# Nanobody replacements against a Clostridium butyricum alcohol dehydrogenase

The target was the iron-containing alcohol dehydrogenase of Clostridium butyricum, or possibly one domain of it. The binder was a 115-residue nanobody.

Target sequence: MLQQVEIKKLSNHTKNLGKSIFIVASPNGIKRTQSVIEESFYDTEKKLVFEAFNGECSKKEIDRLRQNLRENVCDIVIGIGGGKIFDTVKAVAYYEGIPVVR

Starting nanobody: EVQLVESGGGLVQTGDSLRLSCAASGSISTNSLWAWFRQAPGKQRELVARVWTSGSIFYADFAKVRFTISRDTAKQTVYLQMSSLRPEDTAVYYCAVVDRKKLYWGQGTQVTVSS

The two are predicted to dock like this:
């Protein structure tokens, strides 16, 4: 369906945006999408980092994600899932001065 | 194998300037991301600045006015010019590069600013 096709083409949507990609999704979201996302980036030179969202858009979670992003030197954030994840990754991206994609 | 070596750190007084260098000893592509981070004792590592392939630059708020990042692509070297140094700038400064799916960190160079 539309979501599956967009995920398969995710590398095209980030083609000129970043070199190190921080991908945030629920644990089940990561389980469902990781292989397709890795296939989408197979022939790219982009580093992928997957991190599970803890379920709450909170300052503590935003700070945790920011630290993880820094340790992996990521320069773009992708949120996969619902509005809580998107609100969280928007905040992370804003504070870190990097683009966000959904 | 790529190795990053930071240099230029040292002990200075409040108000002084320092220039940090980070040189890569292996082949880094022209499409790499270079960054400076710093870590004060007992604190989390924090971003100082990033420079992208496009030449776009991002500075953390504390660095915007006093620090300048620049890059010499031919020498595979990134610089951090620090001016008006303060005791709170005391930290180990680390260089990082993301290139072709790999993340490289330097060993760090100590900057100590006395009052």
């Amino acid at each position: 369906m539309l979501q599956q096709v967009e995920i398969k083409k995710l590398s095209n949507h980030t083609k000129n945006l970043g070199k190190s990609i921080f991908i945030v999704a629920s644990p089940n979201g990561i389980k469902r999408t990781q292989s397709v996302i890795e296939e989408s980036f197979y022939d790219t030179e982009k580093k992928l980092v997957f991190e599970a969202f803890n379920g709450e858009c909170s300052k503590k979670e935003i700070d945790r994600l920011r630290q993880n992003l820094r340790e992996n030197v990521c320069d773009i954030v992708i949120g996969i899932g619902g509005g809580k994840i998107f609100d969280t990754v928007k905040a992370v991206a804003y504070y870190e001065g990097i683009p966000v994609v959904r | 194998e790529v190795q990053l070596v930071e240099s230029g750190g040292g002990l200075v007084q409040t108000g002084d300037s320092l220039r940090l260098s980070c040189a890569a000893s292996g082949s880094i592509s022209t499409n790499s991301l270079w960054a400076w981070f710093r870590q004060a004792p007992g604190k989390q590592r924090e971003l100082v600045a990033r420079v992208w392939t496009s030449g776009s630059i991002f500075y953390a708020d504390f660095a915007k006015v006093r620090f300048t990042i620049s890059r010499d692509t031919a020498k595979q070297t990134v610089y951090l010019q620090m001016s008006s140094l303060r005791p709170e700038d005391t930290a180990v400064y680390y260089c990082a590069v993301v290139d072709r799916k790999k993340l490289y960190w330097g060993q760090g160079t100590q900057v100590t600013v006395s009052s």

The site combined charged loops with parts of helices and strands. The nanobody's CDR1 lay by target Lys19 and Asp75, CDR2 by target Asp75 and Glu96, and CDR3 by target residues 42 to 47. CDR3 and the framework shared target Val73. Numbering runs sequentially along each chain and follows no antibody scheme.

All structures and outcomes here were computed, with nothing measured in a lab. Each step was compared with the working design, the best so far.

## Step 1: Trp52Tyr + Leu103Tyr

In CDR2, Trp52 lay against target Asp75 and hydrogen-bonded to it. In CDR3, Leu103 rested on target Lys47, Asn72 and Val73. Predicted affinity fell sharply, and no reliable binding mode emerged. Tyrosine may have been too bulky for leucine's place, though either replacement could have been responsible.

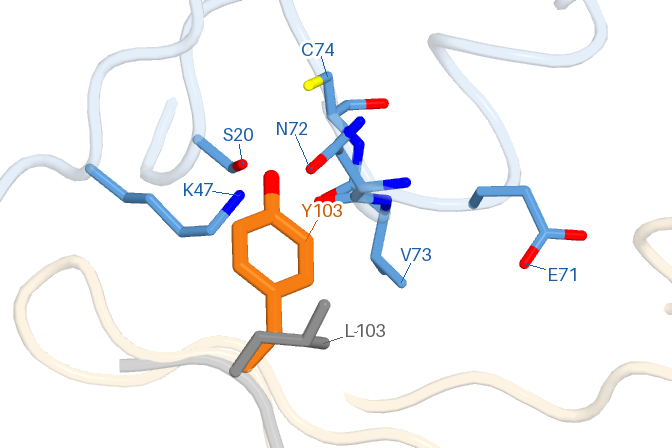
Leu103Tyr overlaid on the earlier pose near target Lys47, Asn72 and Val73, with the old side chain gray, the new one orange and target residues blue. Dashes in these pictures mark polar contacts in a single prediction; a bond that most other predictions lack is treated as absent in the text.

## Step 2: Phe58Trp + Lys102Asn

Phe58 in CDR2 lay on target Glu96 and Gly97, while Lys102 in CDR3 had no lasting contact. Predicted affinity rose, and this became the working design.

Trp58 now leaned on target Arg70, and Asn102 grazed target Lys47. Framework residues Phe37, Arg45 and Leu47 gained contacts along the target's 67 to 71 helix, while Trp52 lost its hydrogen bond. A broad ring suits arginine's flat charged group, but removing a positive charge near target Lys47 may also have helped.

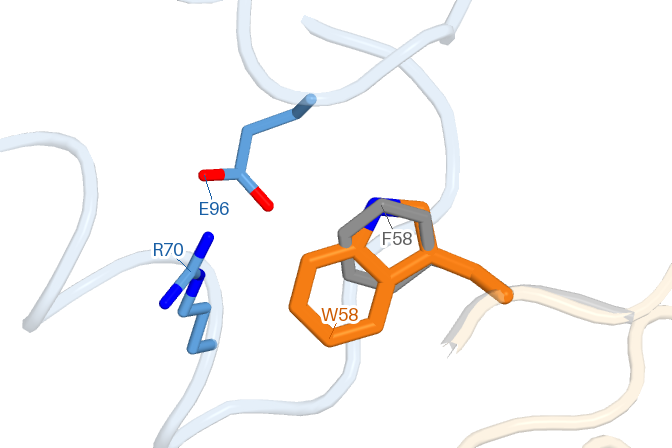
Phe58Trp, with the two binders superimposed, beside target Arg70 and Glu96.

## Step 3: Trp58Phe + Lys101Arg

Trp58 sat against target Arg70. Lys101 in CDR3 hydrogen-bonded to the backbone of target Tyr42 and Thr44 and lay along target Glu45 and Lys46. The pair lowered predicted affinity.

Arg101 kept those bonds and also reached the backbone of target Phe41. Phe58, however, returned to target Glu96 and Gly97, and the recent framework contacts disappeared, which may explain the loss.

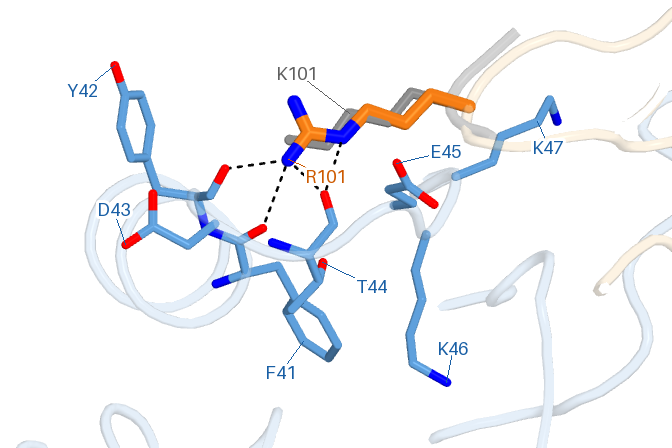
Lys101Arg beside target Phe41, Tyr42, Thr44 and Glu45.

## Step 4: Leu33Met + Thr53Pro + Arg100Asp + Asn102Asp

Leu33 in CDR1 touched target Asp75, and Arg100 in CDR3 formed a salt bridge with target Glu45. Thr53 and Asn102 only brushed target Lys19 and Lys47, respectively. Predicted affinity dropped steeply, leaving no trustworthy pose. Aspartate at 100 probably turned attraction into repulsion, and proline may have strained CDR2.

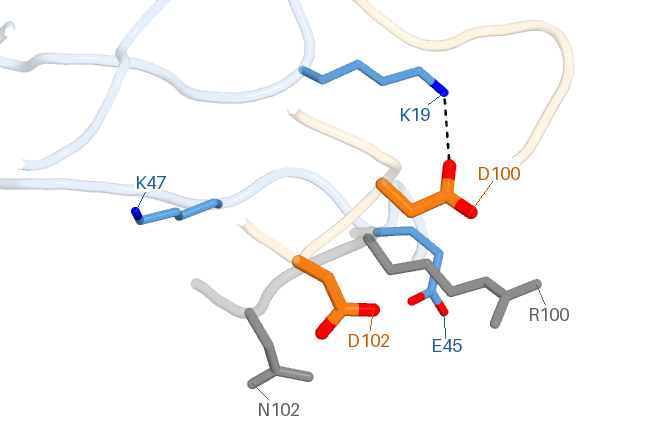
Arg100Asp and Asn102Asp with target Lys19, Glu45 and Lys47.

## Step 5: Thr53Asp + Arg100His

Thr53 in CDR2 sat at the edge of target Lys19, and Arg100 paired with target Glu45. Predicted affinity fell.

Asp53 gained a salt bridge to target Lys19, but the shorter, mostly neutral His100 offered target Glu45 only a hydrogen bond. Several framework contacts with the helix also went. Together, those losses seemed to outweigh the new charge pair.

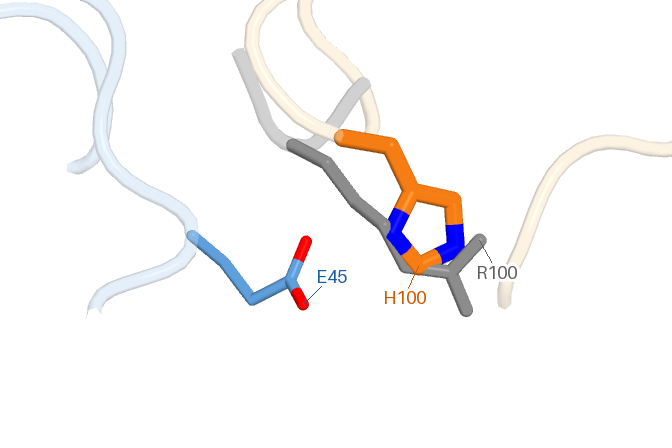
Arg100His beside target Glu45.

## Step 6: Leu33His + Arg50Gly

Leu33 rested on target Asp75. Arg50 in CDR2 held target Glu96 by a salt bridge and a bond to its backbone, despite lying near the like charge of target Arg70. A large fall in predicted affinity followed, with no dependable placement. Glycine could replace neither interaction, and a polar histidine at 33 may have added to the cost.

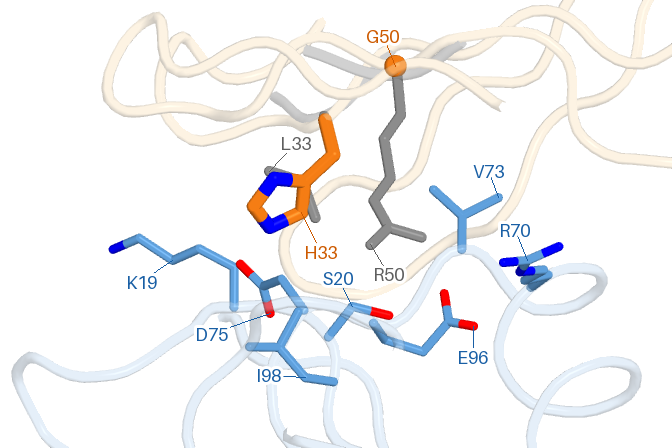
Leu33His and Arg50Gly overlaid on the earlier pose near target Arg70, Asp75 and Glu96.

## Step 7: Thr53Ser + Lys101Arg

Thr53 scarcely met target Lys19, while Lys101 bonded to the backbone of target Tyr42 and Thr44. Although both replacements were conservative, predicted affinity fell a long way.

Ser53 made no stable contact, and Arg101 again added a bond to target Phe41. Elsewhere, Arg50 lost its salt bridge to target Glu96, and Phe37 left target Glu71. These shifts may have contributed, but they hardly explain so large a drop.

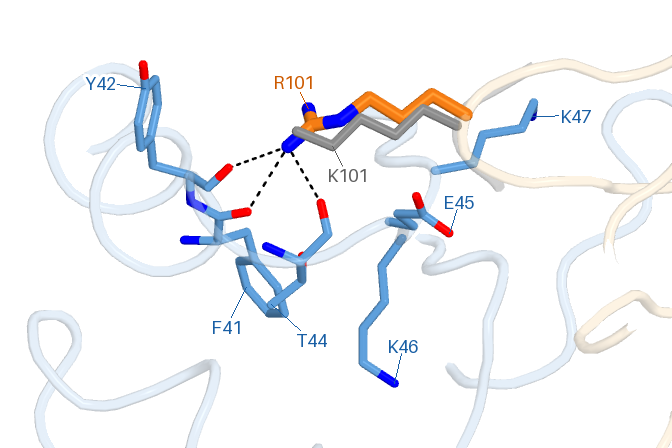
Lys101Arg with target Phe41, Tyr42, Thr44 and Glu45.

## Step 8: Asn31Asp + Asp99Asn

Asn31 in CDR1 lay against target Lys19, and Asp99 in CDR3 had no regular partner. Predicted affinity went up, so both replacements were carried forward.

Asp31 formed a salt bridge with target Lys19, Asn99 lightly touched the same lysine, and Val98 regained contact with target Ser20. In effect, a negative charge moved to where it had a partner. The gain could have come from making that pair or from removing the unpaired aspartate.

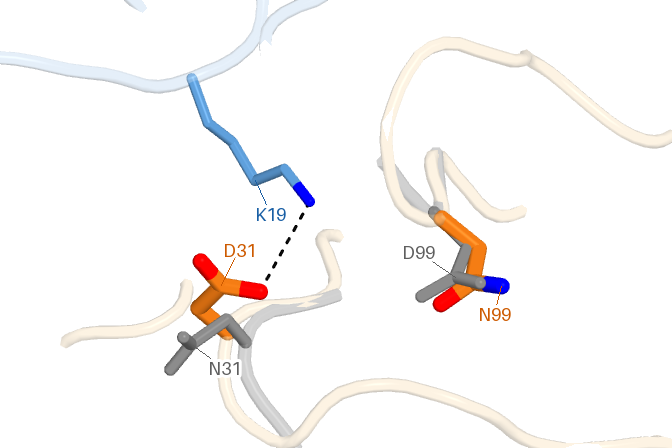
Asn31Asp and Asp99Asn around target Lys19.

## Step 9: Arg100Glu + Lys101Leu

Arg100 paired with target Glu45, and Lys101 bonded to the neighboring loop backbone. Predicted affinity plunged, and the nanobody could not be placed with confidence. Glutamate would be expected to repel target Glu45, while leucine's side chain cannot donate hydrogen bonds.

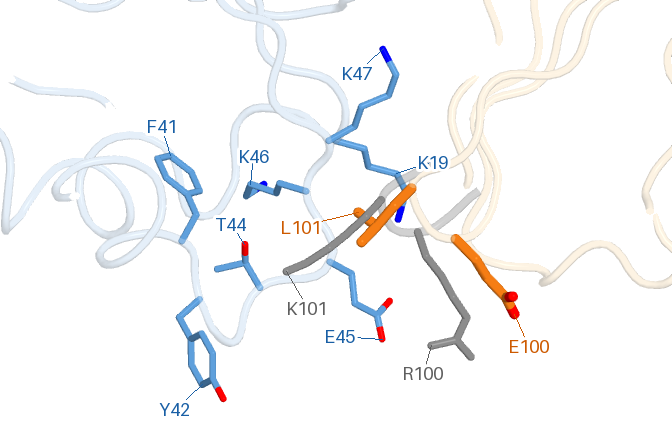
Arg100Glu and Lys101Leu beside target Tyr42, Thr44 and Glu45.

## Step 10: Leu33Ile + Lys101Val

Leu33 touched target Lys19 and Asp75, while Lys101 reached the backbone of target Tyr42 and Thr44. The result was far lower predicted affinity and no settled pose. Arg100 was intact this time, which strengthened the case that 101 needed a long hydrogen-bond donor, although isoleucine's different branching at 33 could also have mattered.

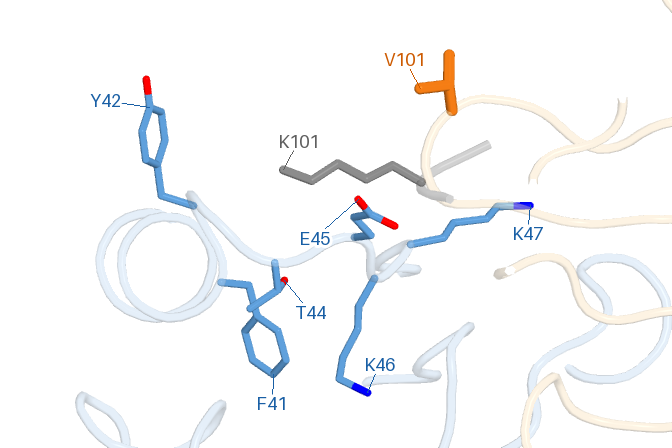
Lys101Val beside target Tyr42, Thr44, Glu45 and Lys46.

## Step 11: Ser32Gly + Val98Ile

Ser32 in CDR1 skimmed target Lys19. Val98 in CDR3 nestled among target Ser20, Lys47 and Val73. Predicted affinity fell heavily, and the binding mode became uncertain. An extra carbon may have crowded a snug spot, or glycine may have loosened CDR1.

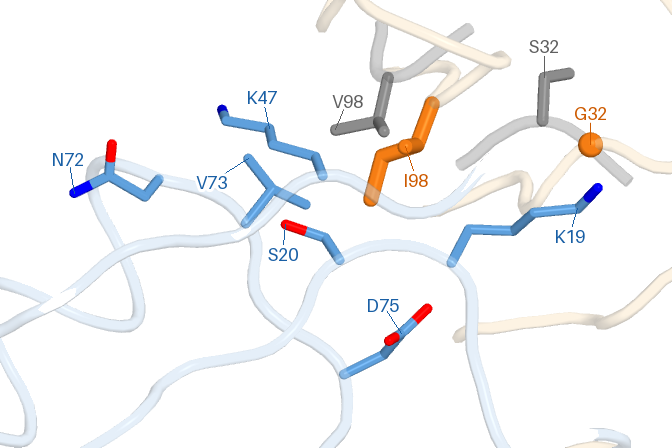
Ser32Gly and Val98Ile near target Lys19, Ser20, Lys47 and Val73.

## Step 12: Trp52Asn + Ile57Ala + Trp58Phe + Lys101Arg

In CDR2, Trp52 lay on target Asp75, Ile57 had no consistent contact, and Trp58 met target Arg70. Lys101 bonded to the backbone of target Tyr42 and Thr44. Predicted affinity rose, making this the working design.

Asn52 and Ala57 had no steady partners, Phe58 touched both target Arg70 and Glu96, and Arg101 kept the bond to target Tyr42. The replacements at 58 and 101 had lost ground together in step 3, so context mattered. Smaller neighbors perhaps let CDR2 settle differently, but the contacts gave no clear explanation.

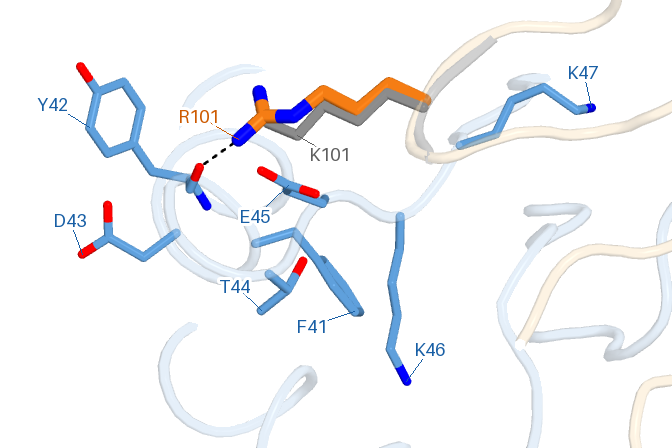
Lys101Arg alongside target Tyr42, Glu45 and Lys46.

## Step 13: Ser29Thr + Leu103Lys

Ser29 in CDR1 made glancing contact with target Lys19, and Leu103 covered target Lys47, Asn72 and Val73. Predicted affinity dropped sharply, with no convincing complex. Lysine at 103 was the likelier cause, since it would put a charge against a hydrophobic valine and near another lysine.

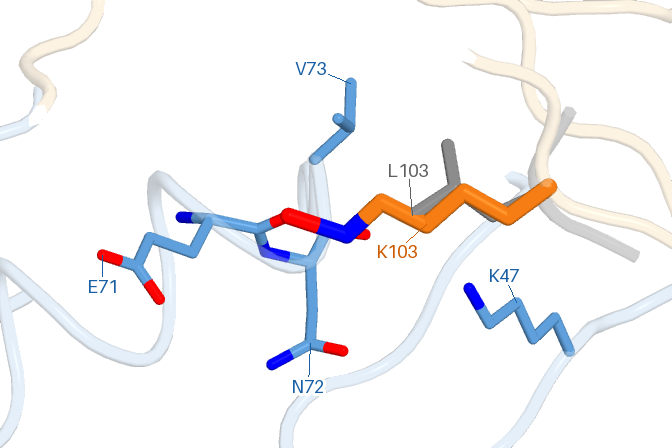
Leu103Lys near target Lys47, Asn72 and Val73.

## Step 14: Arg50His + Phe58Asn + Arg100Lys + Leu103Ile

Arg50 and Arg100 paired with target Glu96 and Glu45, respectively. Phe58 lay on target Arg70 and Glu96, and Leu103 on the patch around target Val73. Predicted affinity fell steeply, and no pose was well supported. Histidine probably lacked arginine's reach and charge, and asparagine lacked the ring, but so many altered contacts left the cause open.

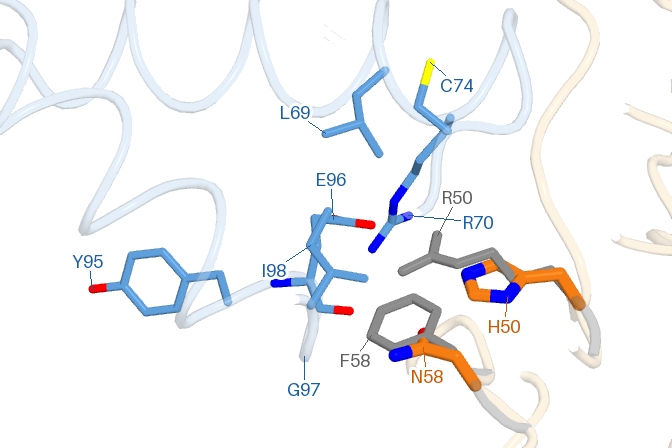
Arg50His and Phe58Asn overlaid on the earlier pose near target Arg70 and Glu96.

## Step 15: Phe58Tyr + Asn99Gly + Arg100Leu + Arg101Lys

Phe58 touched target Arg70 and Glu96, and Asn99 brushed target Lys19. Arg100 paired with target Glu45, while Arg101 bonded to the backbone of target Tyr42. Predicted affinity declined.

Tyr58 hydrogen-bonded to target Arg70 and the backbone of target Tyr95, Gly99 stayed marginal, and Lys101 bonded to target Tyr42 and Thr44. Leu100 still touched target Glu45 but had no charge to offer, and Asp31 also lost its salt bridge. The added hydrogen bonds apparently did not compensate.

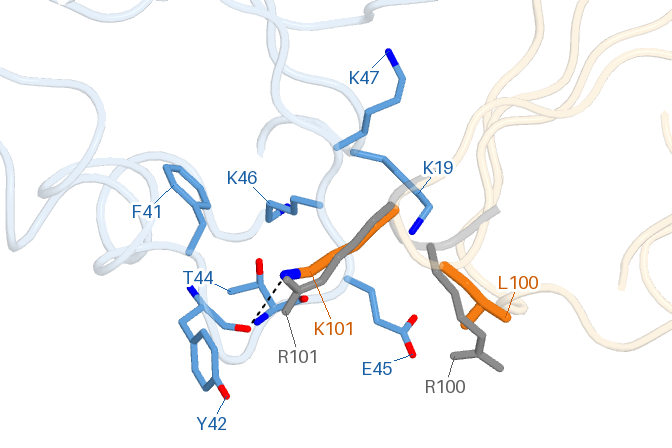
Arg100Leu and Arg101Lys beside target Tyr42, Thr44 and Glu45.

## Step 16: Asp31Leu + Phe58Ser + Ala96Gly + Arg100Lys

Asp31 and Arg100 formed salt bridges with target Lys19 and Glu45, respectively. Phe58 lay on target Arg70 and Glu96, and Ala96 in CDR3 just reached target Val73. Predicted affinity was much lower, and the pose was unresolved. As in step 14, losing the ring at 58 coincided with lysine at 100, so their effects could not be separated.

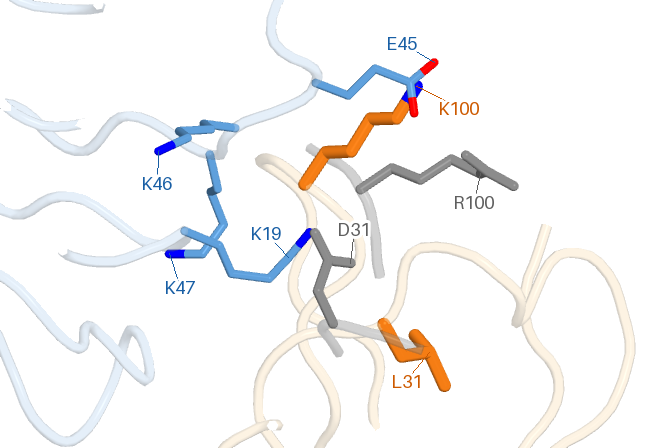
Asp31Leu and Arg100Lys overlaid on the earlier pose near target Lys19 and Glu45.

## Step 17: Asp31Asn + Ser32Ala + Gly55Asp + Asn99Trp

Asp31 paired with target Lys19, which Ser32 and Asn99 only grazed. Gly55 in CDR2 had no regular contact. Predicted affinity held about level, and the working design was kept.

Asn31 touched target Lys19 without a salt bridge, while Ala32, Asp55 and Trp99 made no lasting contacts. The bridge therefore looked dispensable here, unless another replacement offset its loss.

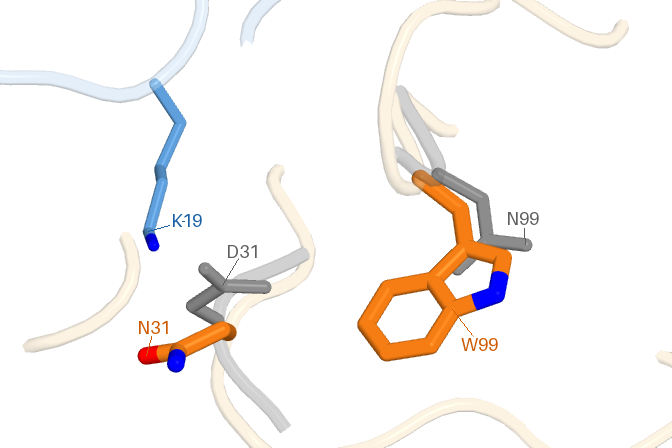
Asp31Asn and Asn99Trp around target Lys19.

## Step 18: Ser32Lys + Ala35Val + Arg50Tyr + Asn102Asp

Ala35 in CDR1 sat against target Val73, and Arg50 held target Glu96. Ser32 and Asn102 lightly touched target Lys19 and Lys47, respectively. Predicted affinity fell greatly, with no credible placement. Tyrosine could not preserve the salt bridge, valine may have crowded target Val73, and Lys32 may have repelled target Lys19.

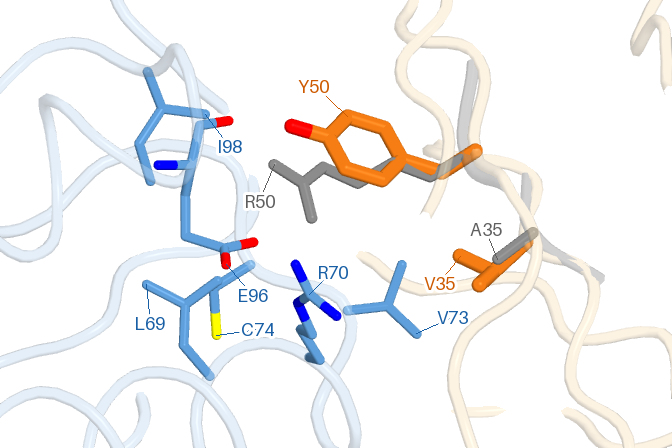
Ala35Val and Arg50Tyr overlaid on the earlier pose near target Arg70, Val73 and Glu96.

## Step 19: Ser32Thr + Ala35Val + Arg50Tyr + Asn102Phe

Ala35 and Arg50 again started against target Val73 and Glu96, with Ser32 and Asn102 at the fringes of target Lys19 and Lys47. Predicted affinity suffered another large fall, without a reliable pose. Different residues at 32 and 102 brought no rescue, pointing toward the shared replacements at 35 and 50 without distinguishing them.

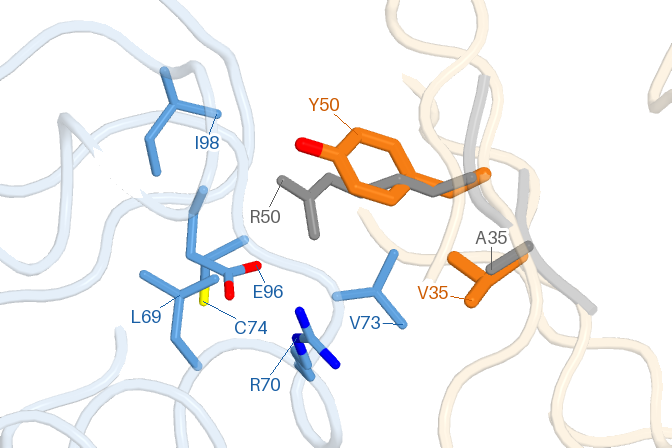
Ala35Val and Arg50Tyr superimposed on the earlier pose beside target Val73 and Glu96.

## The resulting design

The best design came from step 12, with a confidently modelled interface and far higher predicted affinity than the start. It carried Asn31Asp + Trp52Asn + Ile57Ala + Asp99Asn + Lys101Arg + Lys102Asn, with position 58 back at phenylalanine.

Final nanobody: EVQLVESGGGLVQTGDSLRLSCAASGSISTDSLWAWFRQAPGKQRELVARVNTSGSAFYADFAKVRFTISRDTAKQTVYLQMSSLRPEDTAVYYCAVVNRRNLYWGQGTQVTVSS

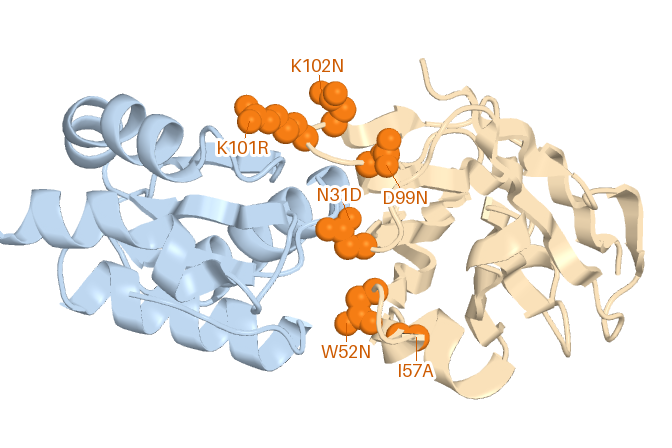
The whole final complex, with the target pale blue, the binder pale orange and side chains that differ from the start as orange spheres.

## What this target wants from a binder

No replacement was tested alone, so these preferences are inferences. The predictions favored a close-fitting hydrophobic patch around target Val73, made from binder Leu33, Ala35, Phe37, Val98 and Leu103. Every variant that altered 33, 35, 98 or 103 fared badly, even with similar side chains.

Around that patch, they favored arginine at binder positions 50 and 100 for target Glu96 and Glu45, and lysine or arginine at 101 for the backbone near target Tyr42. An aromatic ring at 58 suited target Arg70, while framework Leu47 and Arg45 met target Arg70 and Glu71. Aspartate at 31 complemented target Lys19 but seemed optional, and the tryptophan at 52 could be given up.

The predictions argued against acidic residues at 100, hydrophobic ones at 101, small polar ones at 58, giving up Arg50, and adding bulk or charge against target Val73.